Engineer: The target is an ATPase from Bacteroidota, possibly a single domain of it: MSTQNFSYSFSTSKSPEEVYEILINPKNWWIGLHNEIITGKSENVNDEFSFSAGNGAYNSVQKLEEIILNEKIIWEVIESNLTFLKETDEWTGTKISFGISKENDKTKITFTHDGLIPEFECYAGCTGAWSQYLENLDQKLNRQ

The starting design is a minibinder of 65 residues: QDIHLDKLTDEQLLSLIHFAFDMYAKNPDGPDAEYFYQLFIKAFEELFDRYQGEKGGKKSKKKKR

Co-folded model of the target and the binder:
């Protein structure tokens, strides 16, 4: 079993509660870079939302699988279609998560895409895109 | 590996061109640089072929005259 997952961590002066409220709604962080359309809900366990980027070149559906208020959010990718790749559905069955923890006077945020491994056809593109979204989120949460 | 760029709209190709170039430029000595460079080139060539055909109609690319 490959255990290499994509992960990205940063810290902010915002409280865990403020961070959670931002992250639970993907429209707050998974937008603004690649003409994304997000529809559906992400409030309660089993809620589903769809994500589209690149004007429809990238598509997925996520189901909110687990939450721990102000600490953890896990979505399962239940459908995916990276339309221009040979293996269009490699994301399906993987999990996207945020961990939120208090660290002195700061809040640490850890993003993980569990199951996104180097053997995937999309790996370079997908991890590149994740880095863009998460660096943008990092900057937004730490802007003076 | 064959990427199905012919399935993409012009807008989708432009997005991919921009993304691939940015990823290449960010780390041109990195392990994924060749991948992003080739993706950029292939997407650009696909779009360019469409523009050339649209401007001059549907034509074979075998000859230039």

Where do they meet?

Analyst: Every structure and outcome here is a computed prediction, and none is a measurement. I'll mark the target's residues as such, and the rest are the binder's.

In the binder's opening loop, I3, H4 and L8 gather around target F84. On the first helix, E11, Q12 and S15 meet target N55. Further along, F19 lies between target H34 and a target helix, M23 touches that helix, and K26 forms a salt bridge with target E135. From the binder's second helix, D32, Y35 and F36 cover target A124, with F36 also reaching target G125.

Engineer: Each trial is compared with the reference, the best design so far. What comes of H to D at position 4 with Q to E at position 12?

Analyst: It ranks far worse. In the reference, H4 makes a backbone hydrogen bond with target F84, while Q12 bonds to the backbone of target N55 and touches target A57. The variant cannot be placed reliably, so its contacts are unknown, and either new acid could be responsible.

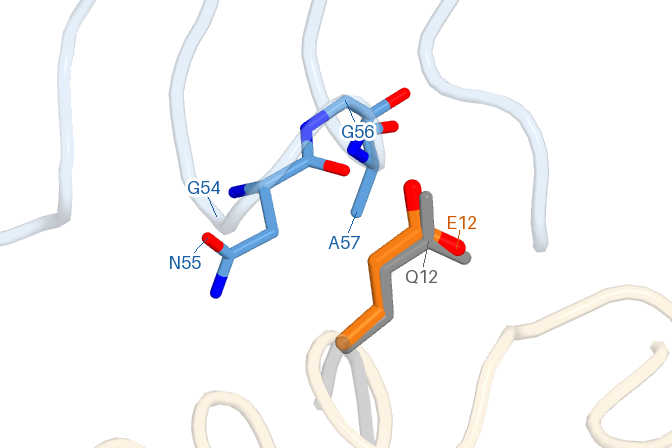
Q to E at position 12 is overlaid on the earlier pose near target N55 and A57, with the old side chain gray, the new one orange and target residues blue. Dashes in these pictures mark polar contacts in a single prediction; the text follows the consensus of the predictions, so the two can differ.

Engineer: And Q to T at position 12, alone?

Analyst: Far worse, with no dependable placement. Threonine is shorter and branches near the backbone, so it probably cannot reach target N55 as glutamine does. It also suits a helix less well.

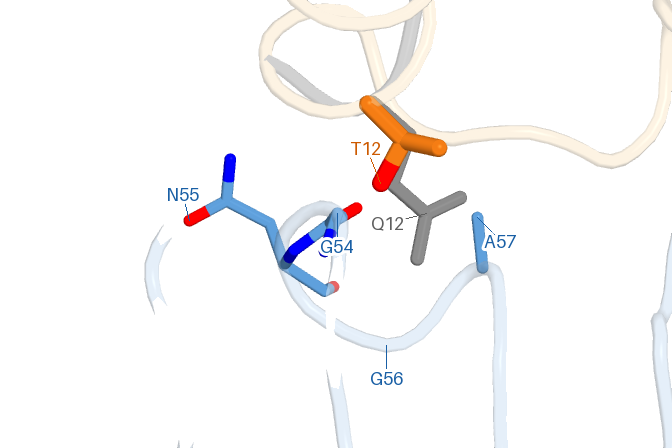
Q to T at position 12 is overlaid on the earlier pose near target N55 and A57.

Engineer: What about Q to E at position 12 with F to I at position 36?

Analyst: This pair ranks far worse, and its position on the target is uncertain. Glutamate has glutamine's reach but lacks its hydrogen bond donor. Isoleucine removes the flat ring covering target A124 and G125. Either loss could matter.

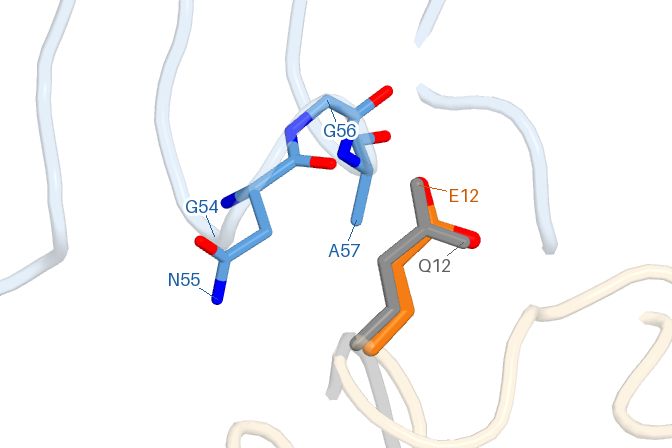
Q to E at position 12 is superimposed on the earlier pose beside target G54 through A57.

Engineer: How does H to R at position 4 fare with D to E at position 6?

Analyst: It ranks better, and both changes enter the reference. R4 keeps the backbone bond and packing with target F84, while position 6 has no lasting contact before or after. Elsewhere, S15 switches its hydrogen bonding from target N55 to target H34 and N35, and F19 leaves target G125 and G128. Neither change can be credited alone.

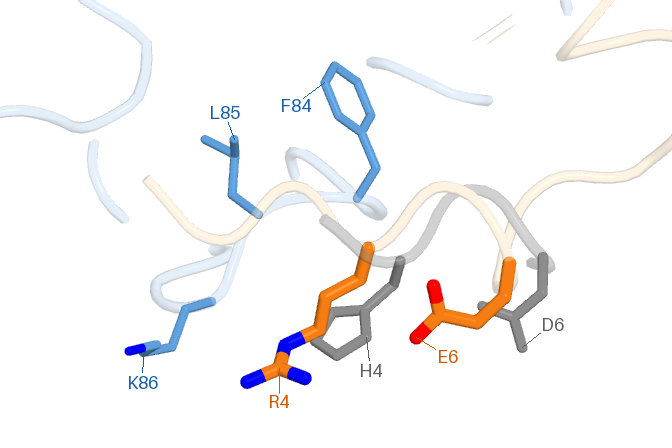
H to R at position 4 and D to E at position 6 appear with target F84, L85 and K86.

Engineer: What does Q to Y at position 1 do?

Analyst: The design ranks worse. Q1, at the tip of the loop, rests against target E121, whereas tyrosine finds no steady partner. S15 also returns to target N55. The flexible amide may fit beside that acid more easily than a bulky ring.

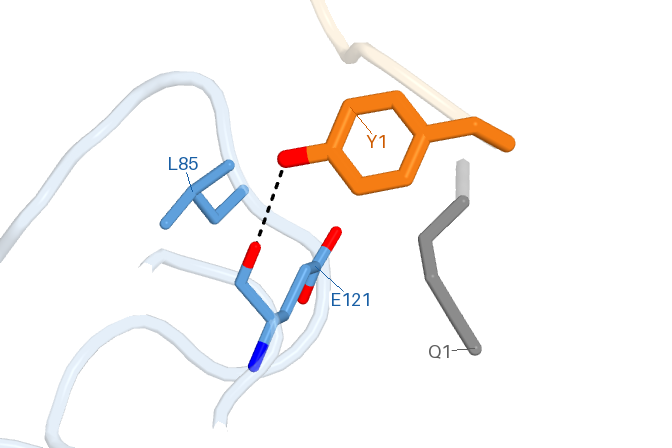
Q to Y at position 1 appears with target L85 and E121.

Engineer: And E to L at position 11 with F to D at position 19?

Analyst: That ranks far worse, leaving no trustworthy arrangement. E11 only grazes target N55, but F19 lies against target L33 and H34. Putting a charge where that ring packs is the likelier cause, though the trial doesn't separate the two.

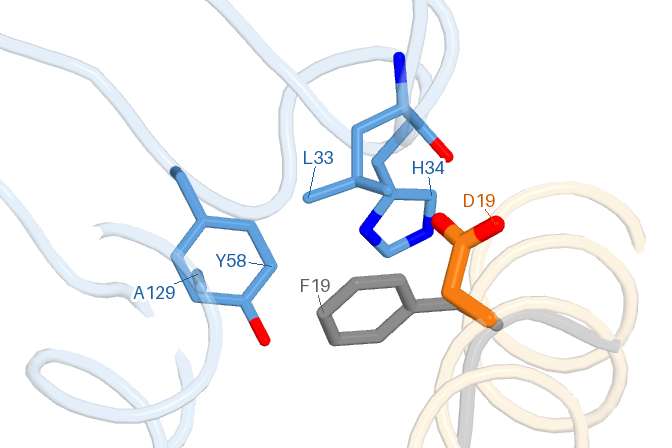
F to D at position 19 is overlaid on the earlier pose near target L33, H34 and A129.

Engineer: What follows from K to P at position 7 with S to Y at position 15?

Analyst: A far worse ranking, and no reliable placement. K7 just brushes target T83, while S15 hydrogen bonds to target H34 and N35. Tyrosine may be too large for that polar spot, or proline may distort the binder's loop.

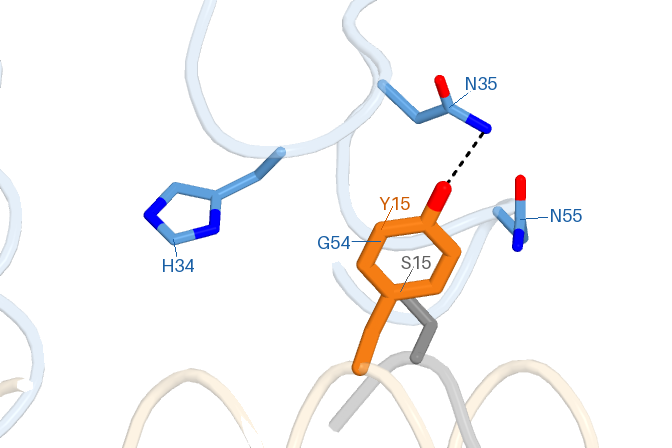
S to Y at position 15 appears with target H34, N35, G54 and N55.

Engineer: How about Q to S at position 12 with D to I at position 32?

Analyst: It comes out far worse, with the complex unresolved. Serine is polar but probably too short to replace glutamine's bond to target N55. Replacing D32, which touches target A124, may add to the cost.

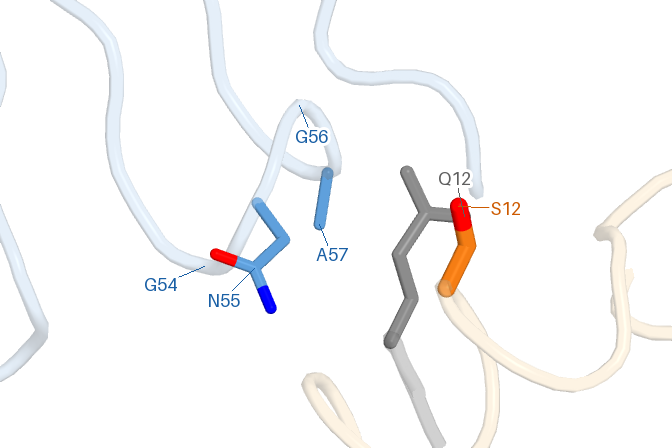
Q to S at position 12 is shown beside target G54 through A57.

Engineer: What comes of D to I at position 2 with E to Y at position 11?

Analyst: That trial ranks far worse, with no reliable pose. D2, in the opening loop, forms a salt bridge with target K86, which isoleucine cannot make, while E11 only grazes target N55. The lost charge pair is a likely cause, though tyrosine's bulk may contribute.

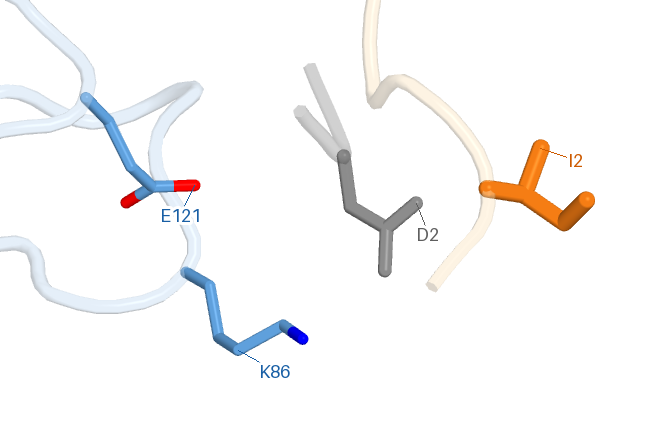
D to I at position 2 is overlaid on the earlier pose near target K86 and E121.

Engineer: And Q to T at position 12 with M to L at position 23?

Analyst: Again far worse, without a credible pose. M23 spans target L33, G128 and Q132, which branched leucine might do less well. But threonine at position 12 already ranks far worse alone in the starting design, so this says little about leucine.

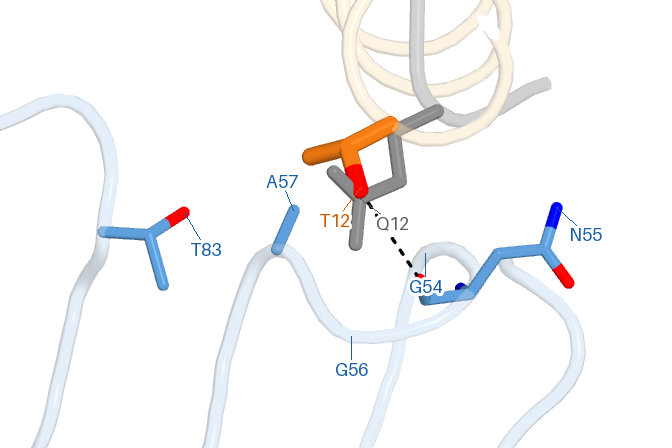
Q to T at position 12 appears with target N55, A57 and T83.

Engineer: What about F to L at position 36 with F to K at position 48?

Analyst: The ranking is far worse, and the placement is doubtful. F36 lies over target G125 and G128, where the absence of side chains lets a ring approach closely. Leucine may cover that surface poorly. F48 has no steady target contact, but lysine there could disturb the binder's own fold.

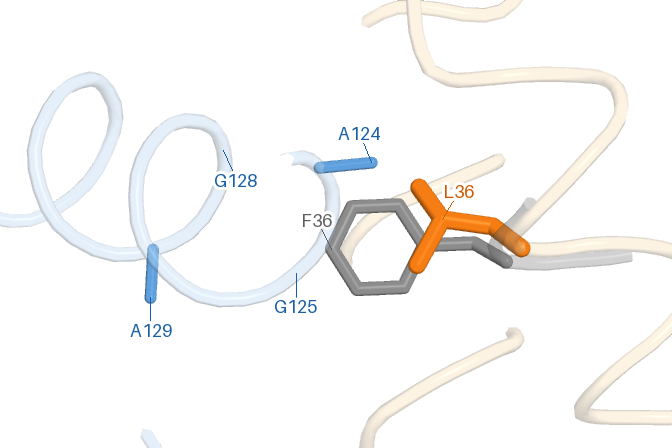
F to L at position 36 is overlaid on the earlier pose near target G125 and G128.

Engineer: What happens with R to E at position 4 and D to H at position 32?

Analyst: It ranks worse. E4 keeps the backbone bond to target F84 but loses the packing, while H32 touches target A124 as aspartate does. S15 moves back to target N55. The lost packing is a plausible cause, though it isn't isolated.

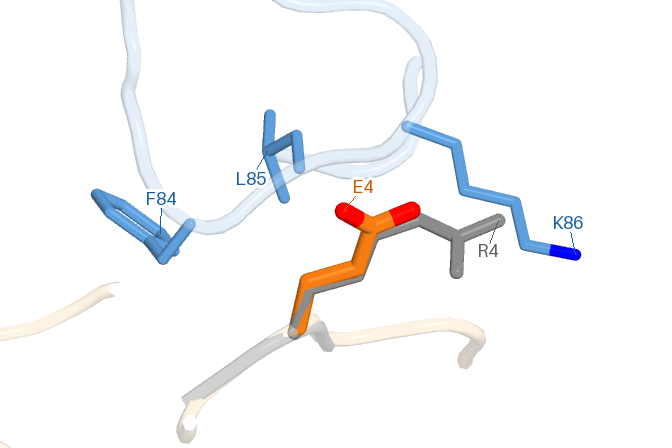
R to E at position 4 appears with target F84, L85 and K86.

Engineer: And I to F at position 3?

Analyst: This ranks far better and becomes the reference. Where isoleucine touches target F84, phenylalanine meets target L85. R4 gains contact with target K86, L8 with target T83 and Q12 with target G56, although S15 loses its bonds to target H34 and N35. The larger ring seems to seat the binder's loop more fully along the target's.

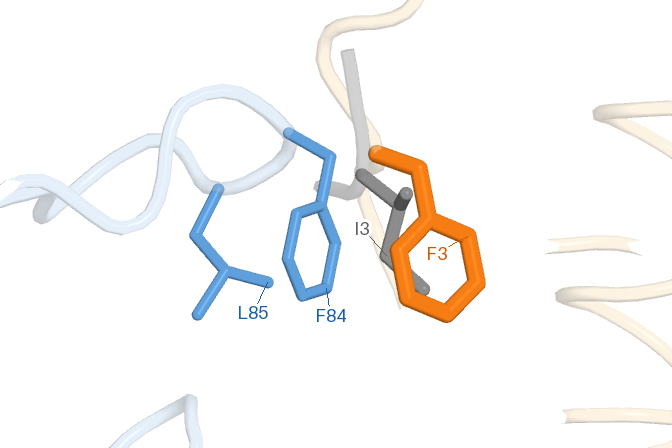
I to F at position 3 is shown beside target F84 and L85.

Engineer: How does Q to E at position 12 do with F to N at position 19?

Analyst: Far worse, with no convincing position on the target. In the reference, Q12 lies along target N55, G56 and A57, and F19 reaches target H34, G125, A129 and Q132. The variant gives up both a hydrogen bond donor and a broad nonpolar face, and either might explain the drop.

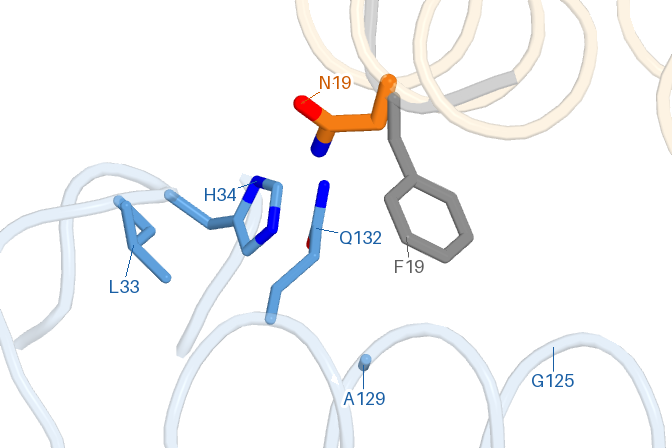
F to N at position 19 is superimposed on the earlier pose near target H34, G125, A129 and Q132.

Engineer: What of L to V at position 5 with L to M at position 39?

Analyst: Together they rank better, and both are carried forward. Position 5 loses its faint touch on target F84, and M39 only skims that ring, as leucine does. Meanwhile F3 adds contact with target F84, and Y35 gains a hydrogen bond to the backbone of target E121. The benefit may be indirect, through a small resettling of the binder.

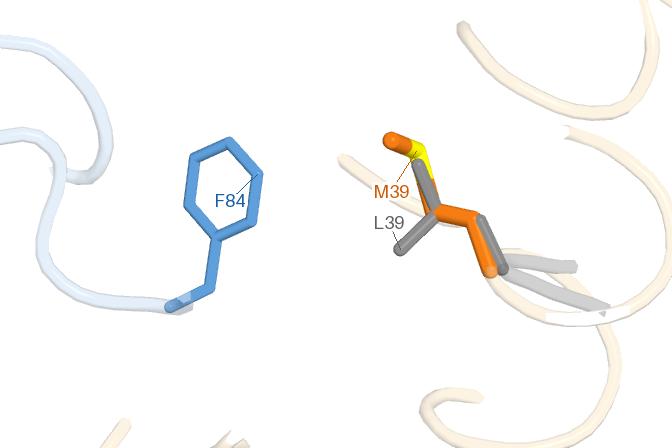
L to M at position 39 appears with target F84.

Engineer: And Y to W at position 35?

Analyst: It ranks about the same, so the reference stays. Tryptophan keeps the bond to the backbone of target E121 and the packing against target A124 and G125, while M39 settles onto target F84. Both side chains offer a ring and a donor, which may be what counts here.

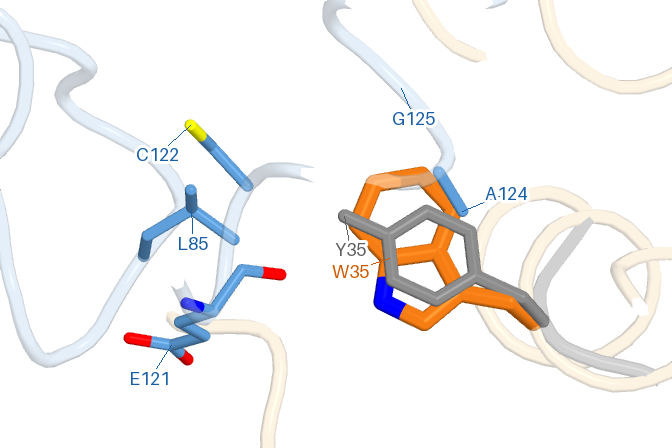
Y to W at position 35 appears with target E121, A124 and G125.

Engineer: What about K to R at position 26 with F to Y at position 44?

Analyst: The ranking is essentially unchanged, and neither is kept. Arginine preserves the positive charge and the salt bridge with target E135. Position 44, on the second helix, makes no steady target contact with either ring.

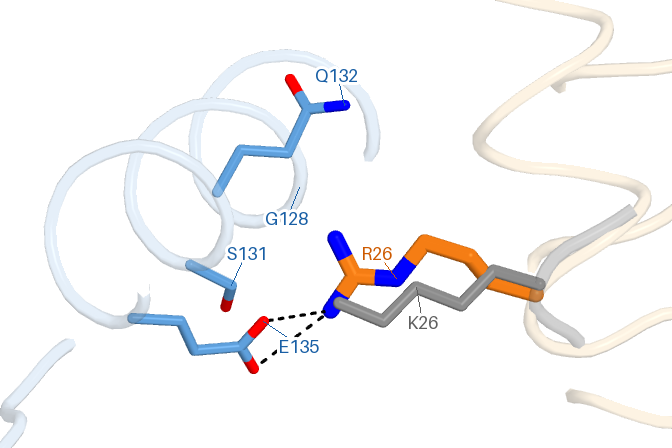
K to R at position 26 is shown near target Q132 and E135.

Engineer: And R to Y at position 4 with Y to W at position 35?

Analyst: It ranks roughly level with the reference, which stays. Y4 retains the backbone bond to target F84, lies against target F84, L85 and K86, and removes a positive charge close to that lysine. W35 keeps tyrosine's contacts. The contacts don't explain why this brings no gain.

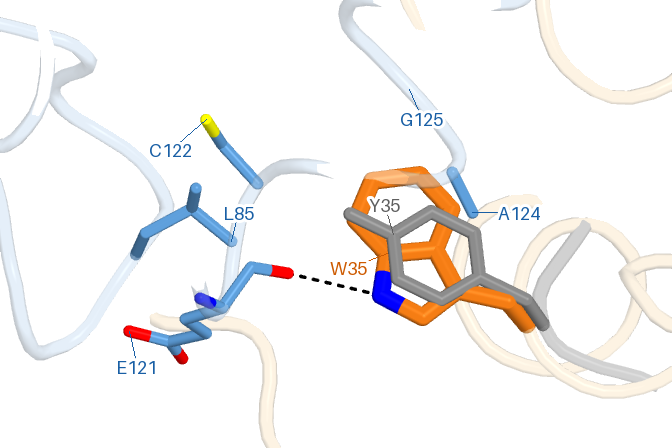
Y to W at position 35 is shown with target L85, E121, A124 and G125.

Engineer: Which design is best overall?

Analyst: The one carrying F3, R4, V5, E6 and M39, which ranks far better than the start and has a confidently predicted interface: QDFRVEKLTDEQLLSLIHFAFDMYAKNPDGPDAEYFYQMFIKAFEELFDRYQGEKGGKKSKKKKR

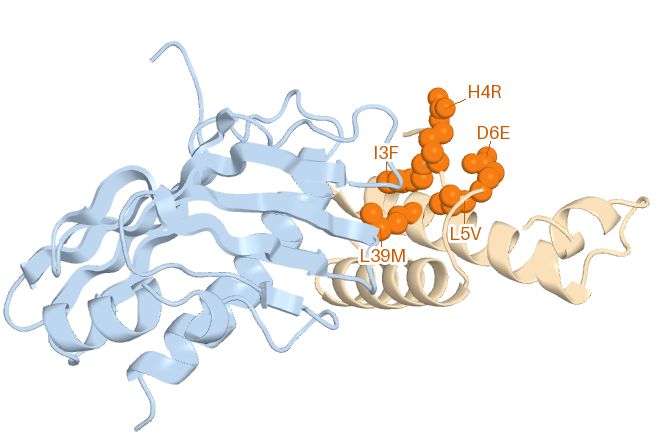
The whole final complex has the target in pale blue, the binder in pale orange and the side chains that differ from the start as orange spheres.

Engineer: What does this target want from a binder?

Analyst: The predictions favor phenylalanine at position 3 against target F84 and L85, a backbone bond from position 4, and glutamine at position 12 reaching the backbone of target N55. Paired changes suggest, less firmly, keeping an acid at position 2, a small polar residue at 15, and aromatic rings at 19 and 36 against the target helix. Position 35 accepts tyrosine or tryptophan, and position 26 lysine or arginine opposite target E135.

The predictions disfavor shortening or charging Q12, making F19 polar, placing tyrosine at position 1 or 15, and putting an acid at position 4. Of these, only threonine at 12 and tyrosine at 1 are tested alone.